User: How can a small helical binder grip a site where acidic side chains, which favor water or a positive partner, lie beside hydrophobic loops and exposed backbone? The target is a DUF2291 domain-containing protein from Kineosporia, and the minibinder has 63 residues.

Target: MSNQRRMDIHPWLRPATGVLLLGLLSACSQVPGIYTIESKSDAQAAASSQTFDPAAYVEAAWDSKVLPAVQEQATDASTLLPAIADDPEAAGEQYGNRPGVGSPFSFLIKGTGTVTEVDAESPTAPLTVQLDGVDEEVSIGTGTVIAGTALRDAVGFISFSEFNNQLDYADVATKLNDRVRTDVLKQLPEDRGALEGAKVSFSGAFSALVPGTVMIVPVTLEVS

Starting binder: NIITKIATYIKLKKDTLTPQEIQELIKKLKKLRKKLEKNKKIRRKIQKLINFLTFLYYEIVSR

A model of the two together, with the target as the first chain:
Amino acid sequence: MSNQRRMDIHPWLRPATGVLLLGLLSACSQVPGIYTIESKSDAQAAASSQTFDPAAYVEAAWDSKVLPAVQEQATDASTLLPAIADDPEAAGEQYGNRPGVGSPFSFLIKGTGTVTEVDAESPTAPLTVQLDGVDEEVSIGTGTVIAGTALRDAVGFISFSEFNNQLDYADVATKLNDRVRTDVLKQLPEDRGALEGAKVSFSGAFSALVPGTVMIVPVTLEVS
Amino acid sequence: NIITKIATYIKLKKDTLTPQEIQELIKKLKKLRKKLEKNKKIRRKIQKLINFLTFLYYEIVSR
Repeated sequence: MSNQRRMDIHPWLRPATGVLLLGLLSACSQVPGIYTIESKSDAQAAASSQTFDPAAYVEAAWDSKVLPAVQEQATDASTLLPAIADDPEAAGEQYGNRPGVGSPFSFLIKGTGTVTEVDAESPTAPLTVQLDGVDEEVSIGTGTVIAGTALRDAVGFISFSEFNNQLDYADVATKLNDRVRTDVLKQLPEDRGALEGAKVSFSGAFSALVPGTVMIVPVTLEVS
Repeated sequence: NIITKIATYIKLKKDTLTPQEIQELIKKLKKLRKKLEKNKKIRRKIQKLINFLTFLYYEIVSR
């Protein structure tokens, strides 16, 4: 797949704030009076208080950062799951990410396997997948309810410090889950039960919350 | 009818189970699933209980 060619840190610097000062002298209220209709304090408050748009954040990041992170950094389940079972802290340090000390590690994971059970009536509609090459199973969530923040926490480039507050940070996780729903889950048969017995190839994220249990938020999911 | 009794227990206790108790229940249900794996209907019911407990765990610890 294509790699992004640049993660340039300079293109977003826009020091273009001096223009409005020039308008004061000319009473060029002759310009159709958008600026003269609104009170200046209301317009300045609106301009300086930019409302964070988590959907726009995710739209900008999905193809340029999320998909490349998953493609480049996902650890094969046959390597990752035994490593977690052997030493969860070391596996987390080597393969995972977390928002901070004390938070659980989250991981980008990939693999192939066979769907052995489908719980289509559950809100999370998990597929139980027997993995190829290892005596382990995972669950892949394919329902309308996607619990948790695994994708936000696993990709490694989304930190709390980017955002003004906890609500904005939480909303990014919600919008990432929404993107999974539209880009991944909508492609699946409406009757999830039809997936029983299918071979799947997947990539996605999970958080190490329940020892011995893996519930994946899929980023790619191919059925054959 | 043991699976129905287990399901009723979990439903009655869902608001009082701790994350540690949920983990223990999942572990025991996986052992039971293995012992009864030849009965597909029972195995599927056990899997639904495991799925419910897993979701409950995530709800508790993700808030």

Reply: It has to cover nonpolar surface without stranding polar groups. All structures and binding outcomes here come from computation, not measurement. Each variant is compared with the parent, the best design so far, and residues are the binder's unless marked as the target's.

User: Does the Q23→W + K40→R + V61→M variant show enhanced predicted affinity over the parent?

Reply: No, greatly diminished. In the parent, Q23 rests against target P211, K40 pairs with target E196, and V61 touches target L209. Arginine keeps the charge, while tryptophan and methionine may crowd the loop, but the variant has no reliable pose to confirm this.

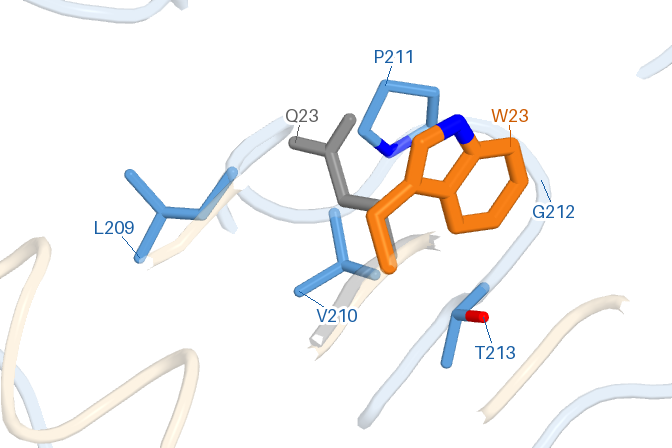
Q23→W overlaid on the parent's pose near target V210 and P211, with the old side chain gray, the new one orange and target residues blue. Only one of the repeated predictions is pictured each time, with dashes for its possible hydrogen bonds; a bond that most other predictions lack is treated as absent in the text.

User: With K30→Y + Q47→E + Y57→V, would the binder hold on more firmly?

Reply: No, far less firmly, by prediction. The parent's K30 hydrogen-bonds to target G212 and T213, Q47 meets target E117, and Y57 covers target L209 and V210. The variant cannot be placed reliably; plausibly, glutamate repels target E117 and valine covers too little.

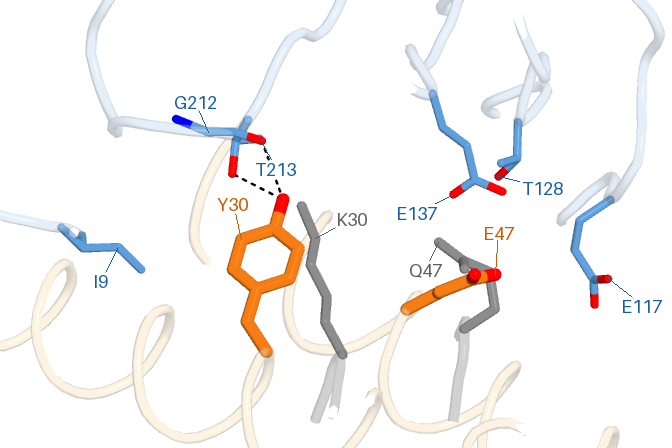
K30→Y + Q47→E near target E117, E137, G212 and T213.

User: What is the predicted binding consequence of R44→Y + Y57→H?

Reply: Decline. Tyrosine cannot reproduce the salt bridges from R44 to target E117 and E196, and histidine offers target L209 and V210 a smaller, more polar ring. Either could matter, as the new pose is uncertain.

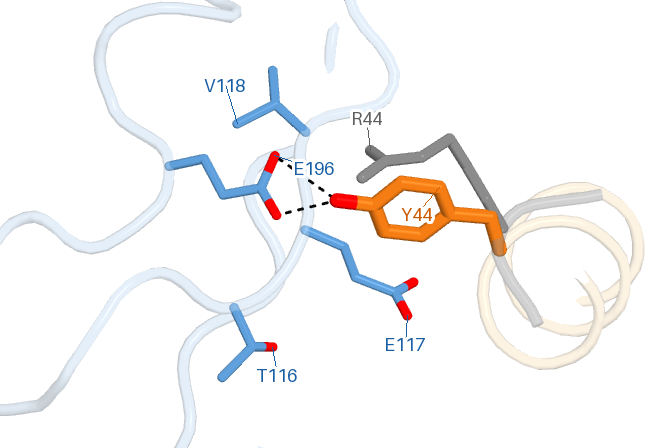
R44→Y near target E117 and E196.

User: How would you describe the impact of K48→Y + N51→R + Y57→V on binding?

Reply: Strongly negative, the prediction suggests. In the parent, K48 pairs with target E121 and N51 hydrogen-bonds to target D119. No dependable pose emerges. Y57→V again accompanies a large drop, but never appears alone.

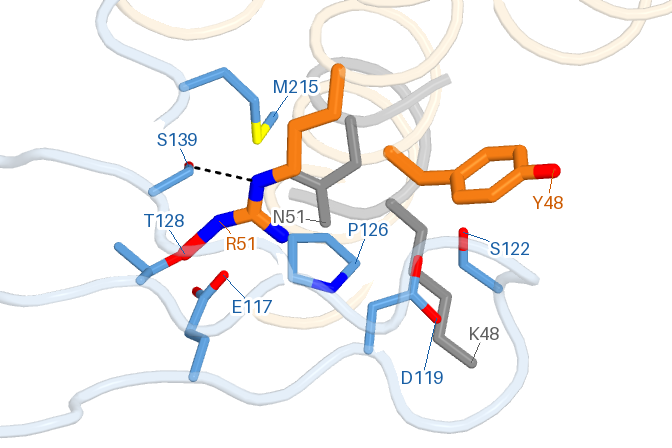
K48→Y + N51→R near target D119 and P126.

User: Does R43→F + N51→F + Y57→Q enhance predicted affinity?

Reply: No, it is diminished. Phenylalanine can supply neither the charge R43 offers target E117 nor the hydrogen bond N51 offers target D119, and position 57 loses its ring. With the pose unresolved, these remain possible causes.

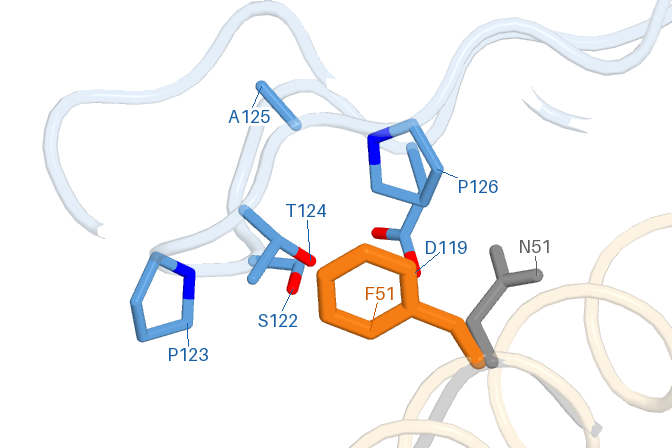
N51→F overlaid on the parent's pose near target D119 and P126.

User: Would K30→N + K40→Y + R43→W give a firmer hold?

Reply: No, a weaker one is expected. K40 and R43 lose the charges that pair with target E196 and E117, and asparagine may be too short to reach the target's G212 backbone. The variant's own contacts are uncertain.

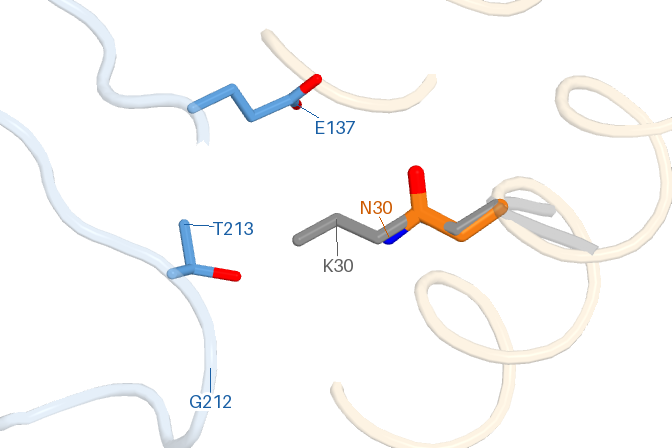
K30→N overlaid on the parent's pose near target G212 and T213.

User: What change in binding is predicted for R43→I + Q47→R + K48→S?

Reply: None. I43 gives up the salt bridge to target E117, while S48 loses target E121 and only grazes target D119. However, R47 pairs with target E117 and E137 and touches target T128. The binder shifts, gaining contact with target L209 and V210 but losing bonds from K30, K40 and N51. Gains and losses seem to cancel, and the starting design remains the parent.

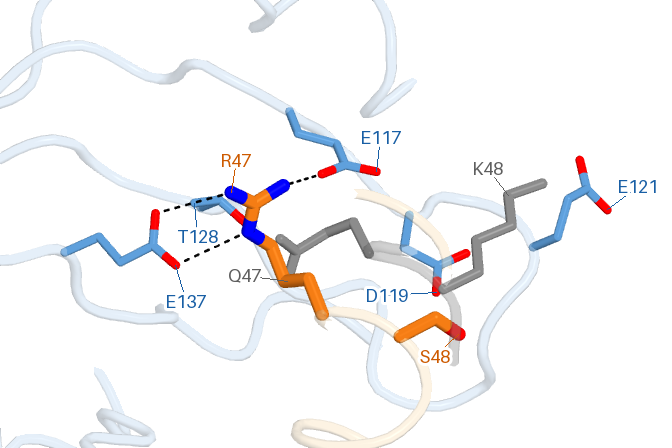
Q47→R + K48→S near target E117, D119, E121 and E137.

User: What impact does K11→G + L56→K have?

Reply: Positive, by prediction, and this becomes the parent. Neither position steadily touches the target, before or after. The pose moves: Q23 bonds to the target's L209 backbone, Y58 meets target A147, and R33 takes over target E117 from R43 and R44. The effect appears indirect.

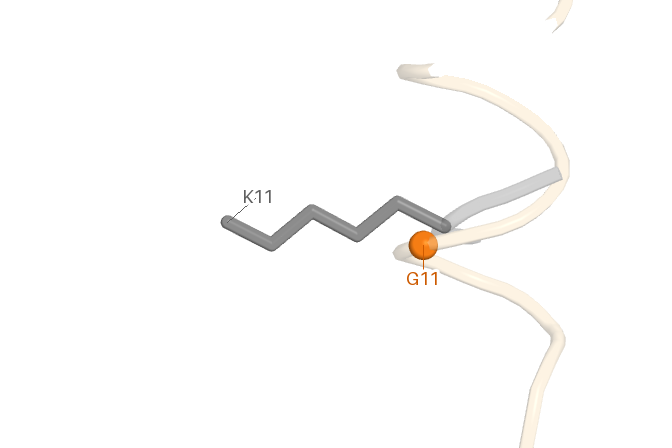
K11→G, with no target residue near enough to show.

User: Does T8→R + I46→S + E59→Q show enhanced predicted affinity over this parent?

Reply: Yes, enhanced, and all three substitutions carry forward. Neither the old nor the new residues make lasting target contact. R43 regains target E117 as Q47 leaves it, but the contacts do not clearly explain the gain.

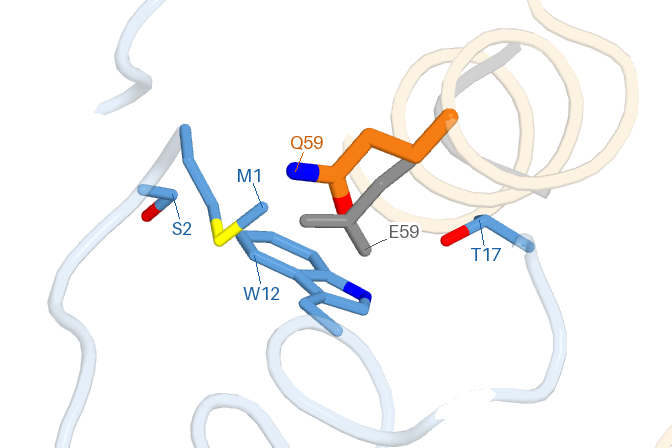
E59→Q near target M1, S2, W12 and T17, with the old binder overlaid on the new pose.

User: With Q23→R + R33→I + F52→I, would the binder grip more firmly?

Reply: No, much less firmly in the model. The parent's Q23 bonds to the target's L209 backbone, R33 pairs with target E117 and E137, and F52 has no stable target contact. Removing the charge at 33 is a plausible cause, though no trustworthy pose shows it.

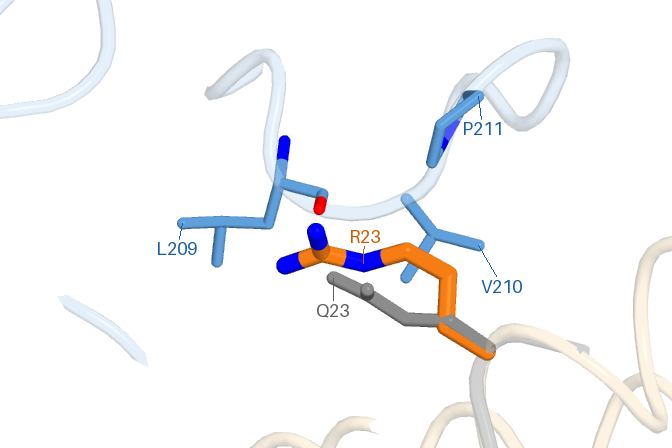
Q23→R overlaid on the parent's pose near target L209, V210 and P211.

User: Briefly, what is the predicted binding consequence of K30→E + F55→Q?

Reply: Steep decline. K30 donates a hydrogen bond to the target's G212 backbone, which glutamate cannot do. F55 lies against target P123, T124 and V145, a patch that polar glutamine probably suits less well. The variant finds no convincing pose.

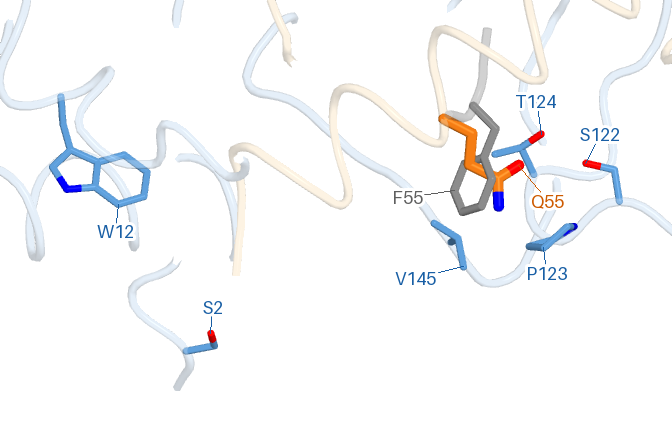
F55→Q near target P123, T124 and V145.

User: How would you describe the impact of K14→M + D15→T?

Reply: Negligible, as computed, so the parent stays. Neither position holds the target in either design. The pose shifts and R43 trades target E117 for target E137, perhaps an even exchange between acids.

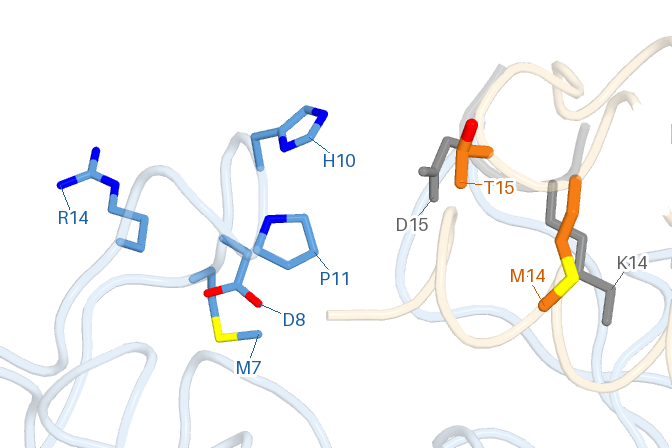
K14→M + D15→T near target M7, D8, H10, P11 and R14.

User: Is predicted affinity enhanced by D15→Q + R33→E + N51→T?

Reply: No, sharply diminished. D15 has no regular target partner, but R33→E reverses a charge facing target E117 and E137, probably causing repulsion. Threonine may also miss the bond N51 makes to target D119. The pose is too uncertain to tell.

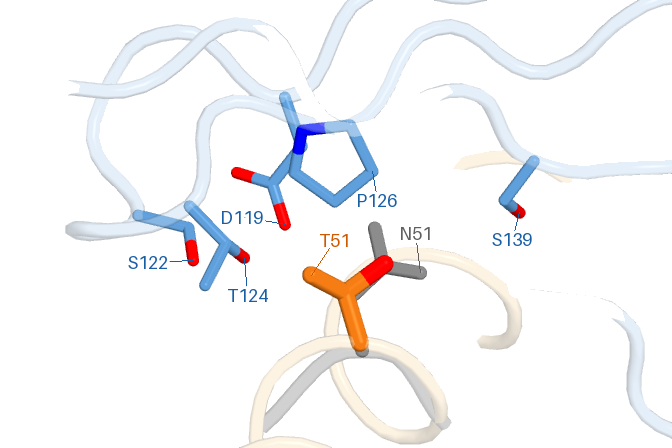
N51→T overlaid on the parent's pose near target D119 and P126.

User: Would R33→K + T54→V + S62→E hold the target more firmly?

Reply: Yes, more firmly by prediction, making it the new parent. K33 keeps the salt bridge to target E137 but releases target E117, which Q47 touches again. V54 settles against target T213, which T54 only brushed. E62 hydrogen-bonds to the target's G148 backbone, where the shorter serine had no steady contact. Better packing and longer reach may outweigh losses such as the Q23 bond to target L209, but no substitution is tested alone.

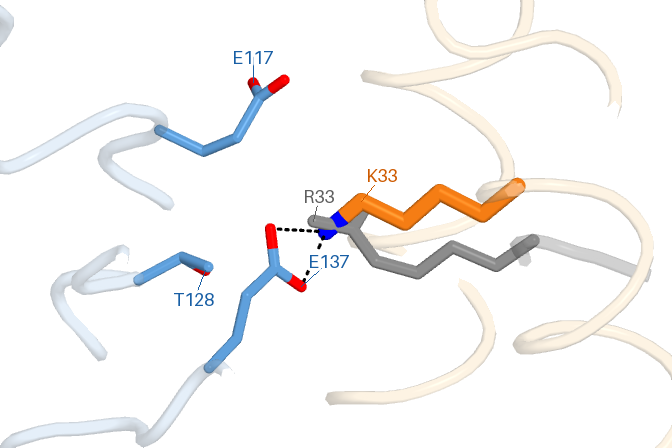
R33→K near target E117, T128 and E137.

User: What is the predicted binding consequence of T4→D + L12→R + Q23→E?

Reply: Improvement, and the substitutions are kept. Positions 4 and 12 still lack steady target contact, and E23 leans on target P211 as Q23 did. The contacts leave this gain unexplained.

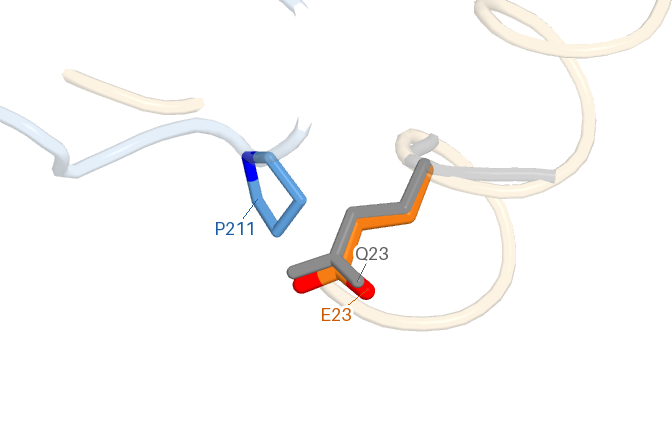
Q23→E beside target P211.

User: Which design is best overall?

Reply: That variant, which is predicted to bind far better than the start. It carries T4→D + T8→R + K11→G + L12→R + Q23→E + R33→K + I46→S + T54→V + L56→K + E59→Q + S62→E.

Final binder: NIIDKIARYIGRKKDTLTPQEIEELIKKLKKLKKKLEKNKKIRRKSQKLINFLVFKYYQIVER

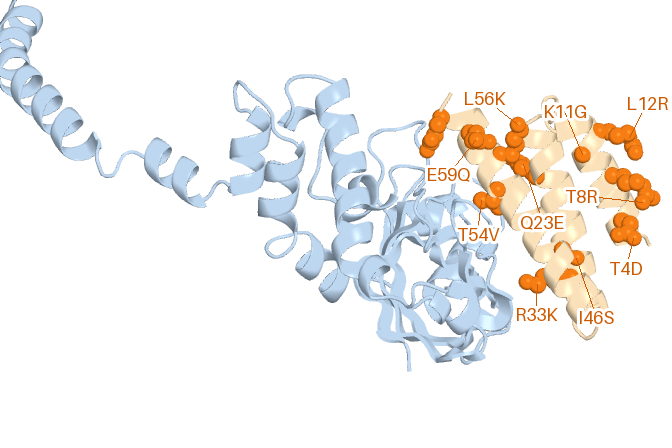
The final complex, with the target pale blue, the binder pale orange and side chains that differ from the start as orange spheres.

User: What does this target want from a binder?

Reply: The predictions favor positive side chains on the second and third helices, facing the target's acids: K33 at target E137, K34 at target D135, R43 at target E117, and R44 at target E117 and E196. They favor aromatic cover over the loops, with F55 on target P123, T124 and V145, Y57 on target L209 and V210, and Y58 on target A147, G148 and L209, alongside compact V54 on target T213. Hydrogen bonds call for polar groups with suitable reach: K30 to target G212, N51 to target D119, and E62 to target G148.

The predictions argue against acids at 30 or 33, stripping positive charge without compensation, and replacing N51, F55 or Y57. Positions outside the interface also deserve attention, since some gains come entirely from them. Because every variant combines substitutions, these preferences for single positions remain inferences.